# Designing a minibinder for the LexA repressor

The target is the repressor LexA from a Poribacteria bacterium.

Target sequence: MGSKRLTERQREVLEIIRERIKESGYPPTIREIGEAMGISEKGAYDHLKALEKKGYIRRHPRKTRAIEIIRTEDQEDEFVRVPILKGVDSSMGITVDETQSVISLPRDLFDKGVLFALRVEENGMFETGIFKGDYVIIRKQDKADPGDIVAVLTDDDEFRIMVMPANTAIRSIWLEKGRFLGKVVGLLRRF

Starting minibinder: PSDREIFDITREAYREDPKFYLQHAVFALLDIVKKFERKQRRGEALSEDERRLLEDARRALRELREAVRGDEGLRREHDRAERVAERVARRL

Co-folded model of the target and the binder:
């Protein structure tokens, strides 16, 4: 079973290359890599050769500073995959069509909890700013504060977007277990 | 809470702050009348208390017509609730 996984030392080499390009606009020499890692030029070269074989870099043999990063290891960790719900069936509950679509979102903006998306079929209330055709990103959770934009499930398994009120009795109505879907934490809109 | 309690709570909140609680009043009314329609579709008759609540809900829907005009989303849901309530009333 072949592996494209990097050893810890190989990861260090790739990071040194990335940082030098970011800071200076050009990659380091093999000697500079060895100095940064506290190893010989031969050791640094061997790591570079492994990175090239694994497809992470490209090198031009005979040119100084001719190292190109062509793939990064942590691209999967930069994104959260968010499924789009396709419908709700009163006899079967919430239906997610996992073969349909997902949205990849930046993790640094959407870093908490279990997320899902709904496509808005009708214009929302003015104070929400949510309109037909929008995708709302929902974090599954059991609680919501006054002023949160939330998604709830109706008794006939339709979803509804609303602003959570301060009135405790009304908030209790919408937070009822089995009705409350979660908090809207993001909005995607195409024009 | 019971359907009557939901109606009373949302109506009182609306009277105290009409602009903010209009949405919750409309949604509560829609949920109530849809619940009655589902009951009728199962072949069940509405109780006397449910019939009185339906009349109260229909009156409330009429009272809210003007308030929802300025919000396309709420007007749509209010129209839906009136249509459902009319279907339920015809089958009494």
């Amino acid at each position: 079973m072949g592996s494209k996984r990097l050893t810890e030392r190989q990861r260090e080499v790739l990071e040194i290359i990335r940082e030098r390009i970011k800071e200076s606009g050009y990659p380091p020499t093999i000697r500079e890599i060895g100095e940064a890692m506290g190893i010989s030029e031969k050791g640094a070269y061997d790591h570079l050769k492994a990175l090239e074989k694994k497809g992470y870099i490209r090198r031009h043999p005979r040119k100084t500073r001719a190292i190109e990063i062509i793939r990064t290891e942590d691209q999967e960790d930069e994104f959260v995959r968010v499924p789009i719900l396709k419908g709700v069936d009163s006899s079967m509950g919430i239906t997610v069509d996992e073969t349909q679509s997902v949205i990849s979102l930046p993790r640094d903006l959407f870093d908490k909890g279990v997320l899902f998306a709904l496509r808005v079929e009708e214009n929302g209330m003015f104070e929400t700013g949510i309109f037909k055709g929008d995708y709302v990103i929902i974090r599954k959770q059991d609680k919501a504060d006054p002023g949160d934009i939330v998604a709830v499930l109706t008794d006939d398994d339709e979803f509804r977007i609303m602003v959570m009120p301060a009135n405790t009795a009304i908030r209790s109505i919408w937070l009822e277990k089995g009705r409350f879907l979660g908090k809207v934490v993001g909005l995607l809109r195409r024009f | 809470p019971s359907d009557r309690e939901i109606f009373d709570i949302t109506r009182e909140a609306y009277r105290e702050d009409p602009k903010f609680y209009l949405q919750h009043a409309v949604f509560a009314l829609l949920d109530i009348v849809k619940k009655f329609e589902r009951k009728q579709r199962r072949g069940e008759a509405l109780s006397e208390d449910e019939r009185r609540l339906l009349e109260d809900a229909r009156r409330a829907l009429r009272e809210l017509r003007e308030a929802v005009r300025g919000d396309e989303g709420l007007r749509r849901e209010h129209d839906r609730a009136e249509r459902v309530a009319e279907r339920v009333a015809r089958r009494l």

All structures and binding effects here are model predictions, and experiments might show something different.

## Binder helices 1 and 2 near the target's Ile170

The first step is His24Trp/Ala28Glu. The binder's His24 lies against the target's Pro165, Ile170 and Trp174, and hydrogen-bonds to Trp174 and the Val163 backbone. Ala28 just grazes Trp174. Computed binding goes down sharply, and the model cannot place the binder reliably. A bulkier ring, a charge beside a hydrophobic surface, or both could be responsible.

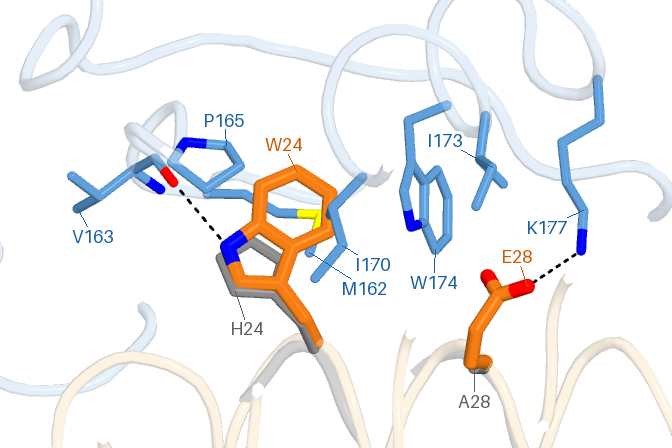
His24Trp/Ala28Glu near the target's Val163, Pro165, Ile170 and Trp174, with old side chains gray, new ones orange and target residues blue. The close-ups each come from a single predicted structure, whose polar contacts are dashed; the text follows the consensus of the predictions, so the two can differ.

Next comes Ile9Pro/Glu72Arg. The binder's Ile9 rests on the target's Ala169 and Ile170, while Glu72 hydrogen-bonds to the target's Asn123. Computed binding plunges, leaving no trustworthy pose. Proline probably disrupts helix 1, although the charge reversal may also matter.

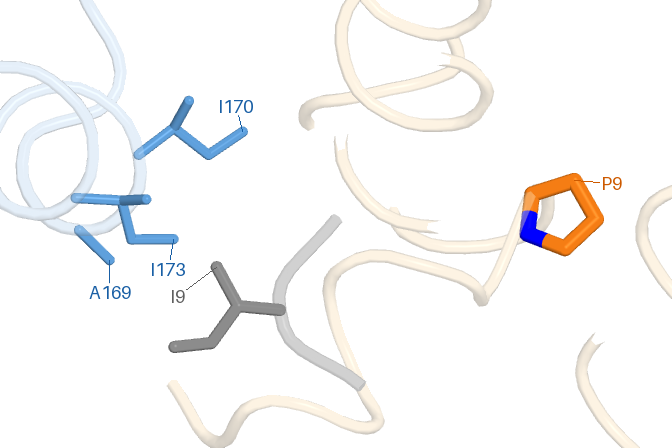
Ile9Pro, overlaid on the parent's pose, by the target's Ala169, Ile170 and Ile173.

Pro1Leu/Tyr21Trp alters a proline that brushes the target's Ile173 and a tyrosine that contacts its Pro165, Asn167 and Ile170, with a hydrogen bond to the Asn167 backbone. The result is a steep fall in computed binding and an uncertain placement. Tryptophan may fit poorly here, but the two changes cannot be separated.

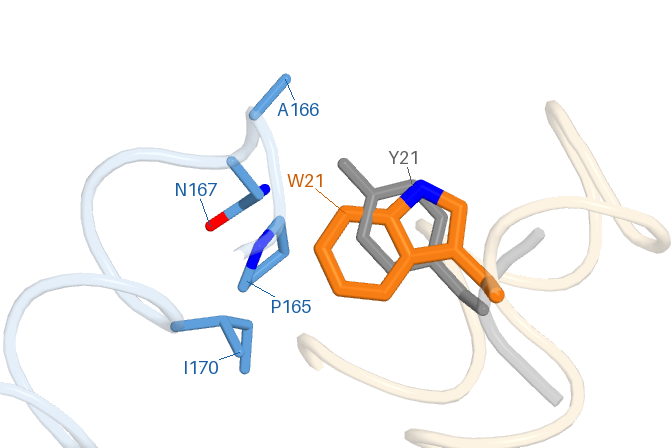
Tyr21Trp beside the target's Pro165, Asn167 and Ile170.

## Polar contacts and nearby side chains

Tyr21Phe/Lys34Ala removes the hydroxyl from that same tyrosine, along with a lysine that forms salt bridges to the target's Asp156 and Glu158. Computed binding drops a long way, and no dependable complex emerges. Each change deletes a polar group, so either might cost the binder an anchor.

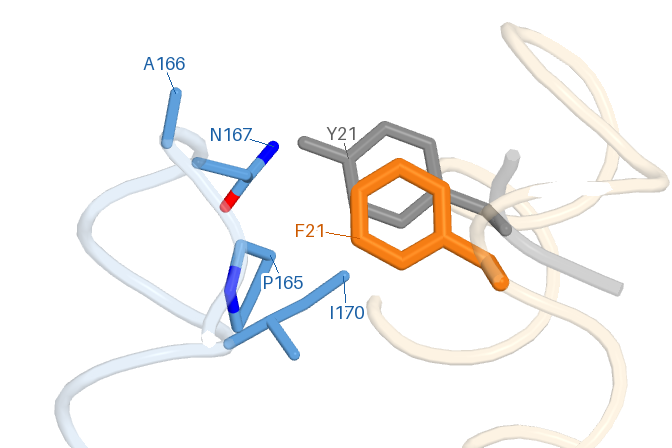
Tyr21Phe, overlaid on the parent's pose, near the target's Pro165, Asn167 and Ile170.

Arg38Gln changes only the binder arginine that leans on the target's Asp155 and forms a salt bridge with it. Computed binding goes far down, with the pose left in doubt. Glutamine is shorter and neutral, which suggests that the starting design depends on reach or charge here.

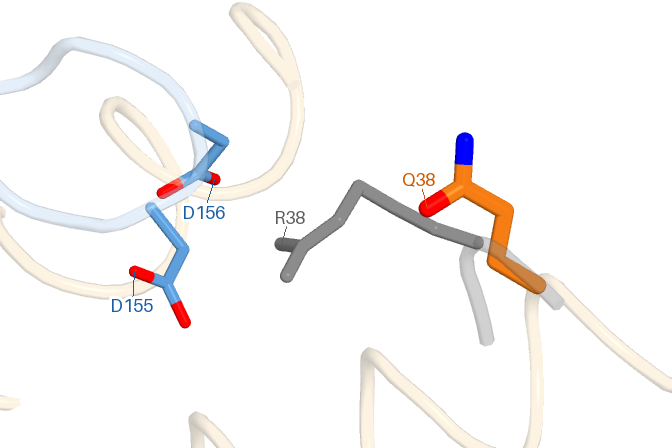
Arg38Gln, overlaid on the parent's pose, facing the target's Asp155 and Asp156.

In Ile6Leu/Arg80Tyr, the outgoing isoleucine touches the target's Ile173, and the arginine pairs with its Glu158. The model finds no convincing arrangement, and computed binding falls heavily. Tyrosine cannot keep the salt bridge, though leucine's different branching could also contribute.

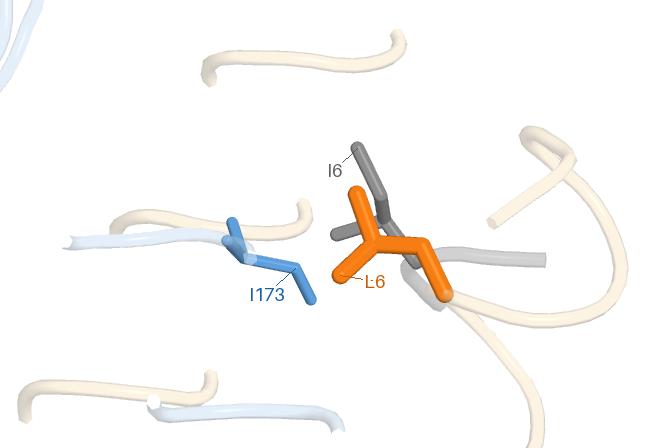
Ile6Leu next to the target's Ile173.

Tyr21Trp/Arg38Lys revisits the binder's contacts with the target's Asn167 loop and Asp155. Computed binding is much lower than the parent's, again without a reliable pose. Lysine keeps the positive charge, but that is not enough in this pairing. The starting design remains the parent.

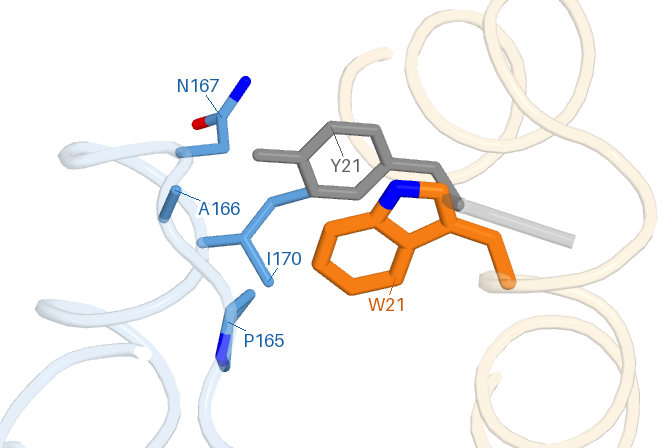
Tyr21Trp among the target's Pro165, Ala166, Asn167 and Ile170.

## Binder side chains facing Arg160 and Pro165 of the target

Leu30Met/Asp31Leu replaces a leucine that only skims the target's Arg160 and an aspartate that forms a salt bridge with it. Computed binding goes up, and this design becomes the parent. Leu31 settles against the target's Thr154 and Arg179, while Met30 makes slight contact with Thr154. The binder's Pro1 and Ile9 now press on the target's Ile173, although Tyr21 and His24 lose their hydrogen bonds to the target backbone. Nonpolar packing may be worth more here than the salt bridge.

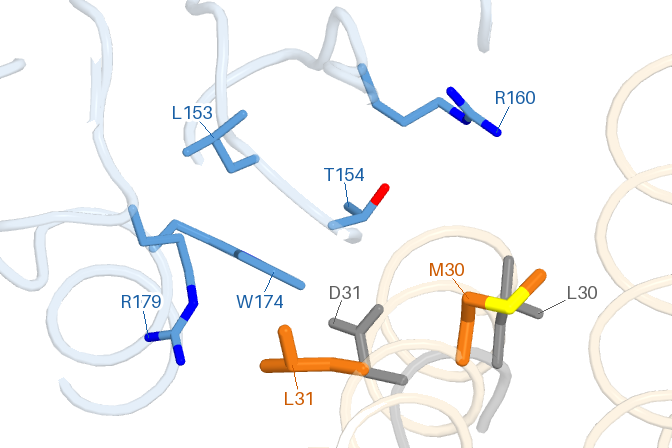
Leu30Met/Asp31Leu near the target's Thr154, Arg160, Trp174 and Arg179.

The next step is Phe20Tyr/Glu77Trp. The binder's Phe20 sits on the target's Pro165. Glu77 touches the target's Met125 and pairs with Arg160, while lying near the like-charged Glu122. Computed binding goes down, so the parent stays. Tyr20 adds a hydrogen bond to the target's Ala166 backbone, but Trp77 keeps only packing against Arg160, and the binder's Arg38 loses its bridge to the target's Asp155. The lost charge pairs may outweigh the gains.

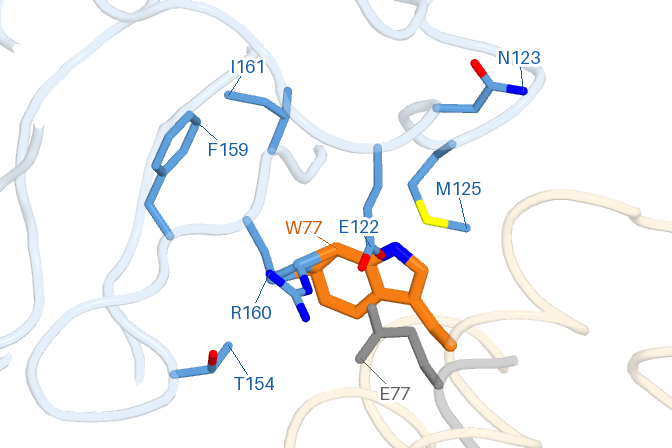
Glu77Trp beside the target's Glu122, Met125 and Arg160.

Phe20Lys/His24Tyr changes two binder rings that touch the target's Pro165. His24 also contacts the target's Ile170 and hydrogen-bonds to Trp174. Computed binding rises, and both changes are carried forward. Lys20 has no lasting contact with the target, whereas Tyr24 spans its Phe126, Met162, Pro165 and Ile170 and hydrogen-bonds to the Val163 backbone. Tyrosine's longer reach is a plausible explanation, though neither change is tested alone.

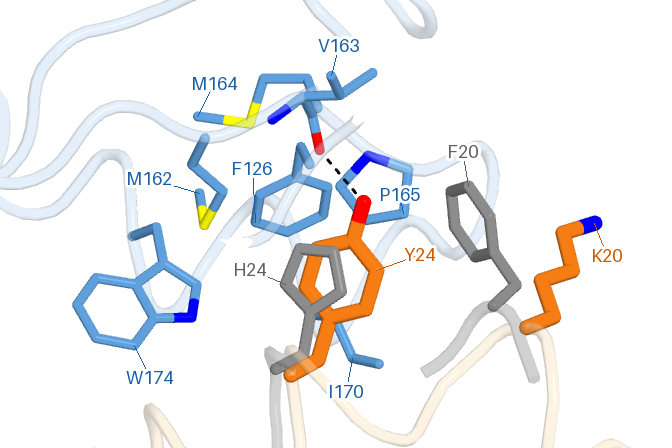
Phe20Lys/His24Tyr with the target's Phe126, Met162, Val163, Pro165 and Ile170.

## Around the target's Ile170 and Trp174

Ala13Leu enlarges a binder residue that is only just in contact with the target's Asn167 and Ile170. Computed binding declines. Leucine does pack against both, but a distant salt bridge from the binder's Arg38 to the target's Asp156 disappears. The local contacts do not explain the decline.

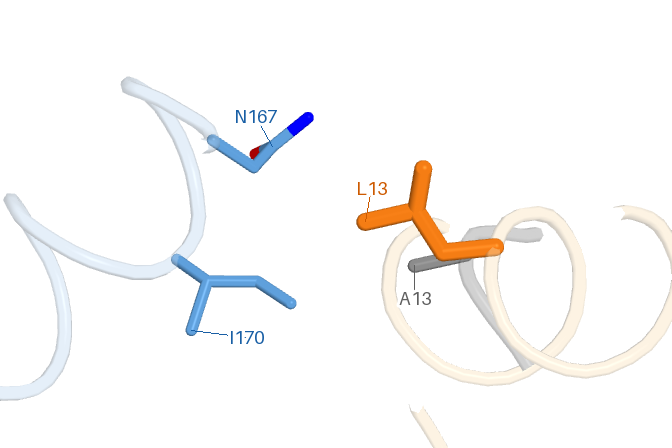
Ala13Leu against the target's Asn167 and Ile170.

Leu31Asp restores the original residue where the parent's leucine rests on the target's Trp174 and Arg179. Down goes computed binding, and leucine stays. Asp31 recovers its salt bridge to the target's Arg160 but gives up that packing, and the binder's Pro1, Tyr24 and Leu74 lose contacts too. This single change supports leucine's part in the earlier gain, perhaps because a carboxylate is costly to shield from water beside a tryptophan.

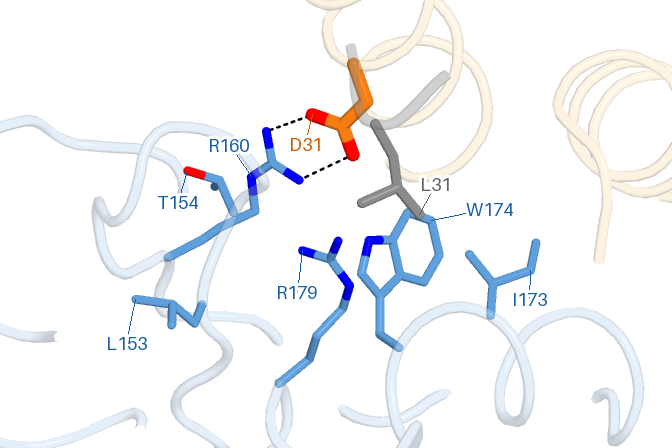
Leu31Asp near the target's Arg160, Trp174 and Arg179.

Phe27Ala trims a binder ring that touches the target's Met125, Phe126, Arg160, Met162 and Trp174. Computed binding goes up, making this the new parent. Ala27 retains only the Trp174 contact. Elsewhere, the binder's Ile9 gains the target's Ile170, Tyr24 loses Met162, and Arg80 no longer lies close to the target's like-charged Arg160. The ring may have been crowding the interface despite its broad contact.

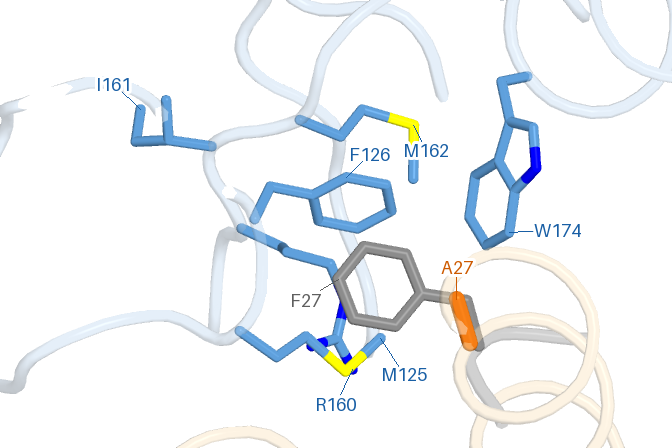
Phe27Ala amid the target's Met125, Phe126, Arg160, Met162 and Trp174.

Tyr24Trp swaps the ring that covers the target's Phe126, Val163, Pro165 and Ile170 and hydrogen-bonds to the Val163 backbone. This step lowers computed binding and is not kept. Trp24 preserves the hydrogen bond, but contacts Met162 and Trp174 instead of Phe126. The binder shifts, and its Gln23 and Val26 leave the target's Phe126 and Met125, respectively. The wider ring seems to force a less favorable fit.

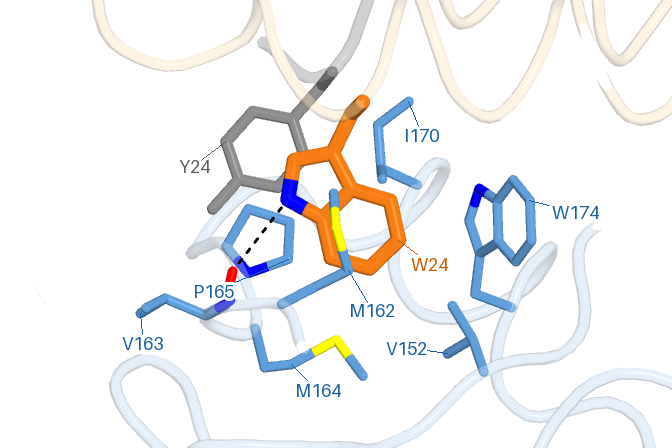
Tyr24Trp by the target's Met162, Val163, Pro165, Ile170 and Trp174.

Ile9Met/Leu74Phe changes the binder's isoleucine on the target's Ala169, Ile170 and Ile173, and its leucine on the target's Met125. Computed binding drops steeply, with no credible pose, so the parent stands. Both replacements are hydrophobic, which suggests that shape matters at one or both sites.

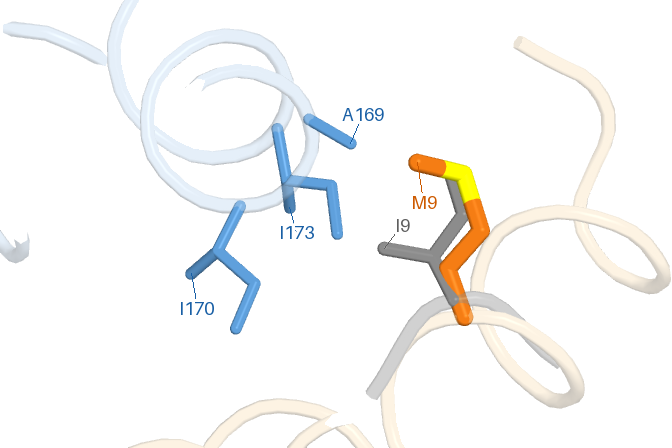
Ile9Met, overlaid on the parent's pose, beside the target's Ala169, Ile170 and Ile173.

## The whole interface

The best design carries Phe20Lys/His24Tyr/Phe27Ala/Leu30Met/Asp31Leu. Its computed binding is far above that of the starting design, and its interface is predicted with confidence.

Final minibinder: PSDREIFDITREAYREDPKKYLQYAVAALMLIVKKFERKQRRGEALSEDERRLLEDARRALRELREAVRGDEGLRREHDRAERVAERVARRL

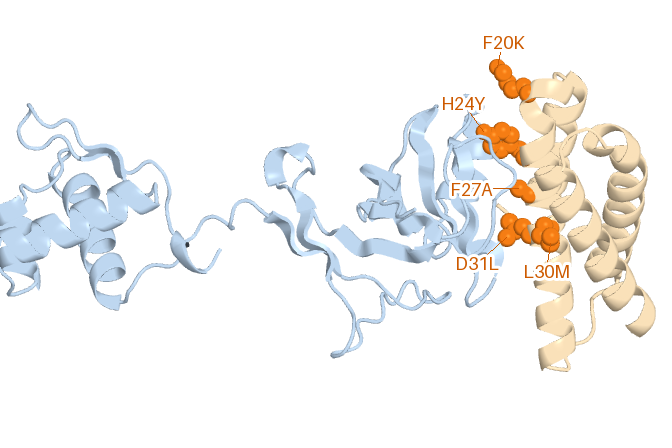
The final complex, with the target pale blue, the binder pale orange and side chains that differ from the start as orange spheres.

The predictions favor well-fitted hydrophobic contact, with helix 2 at the center. The binder's Tyr24 covers the target's Phe126, Pro165 and Ile170 while hydrogen-bonding to the Val163 backbone. Against the target's Trp174, a small residue at binder position 27 and a nonpolar leucine at 31 are preferred. The binder's Pro1, Ile6, Ile9 and Tyr21 cover the target's surface from Asn167 to Ile173, and Val26 and Leu74 meet its Met125. These look worth keeping, though those that were altered were only tested in pairs.

Charge pairs complete the modelled interface, joining the binder's Lys34, Glu77 and Arg80 to the target's Glu158, Arg160 and Glu122, respectively. The binder's Arg38 matters in the starting design, although it is not among the final design's main contacts.

The predictions argue against leucine at binder position 13, tryptophan at 24, phenylalanine at 27 and aspartate at 31. More tentatively, they discourage tryptophan at 21 and proline within helix 1. On this surface they favor a side chain that fits over one that simply touches more of the target.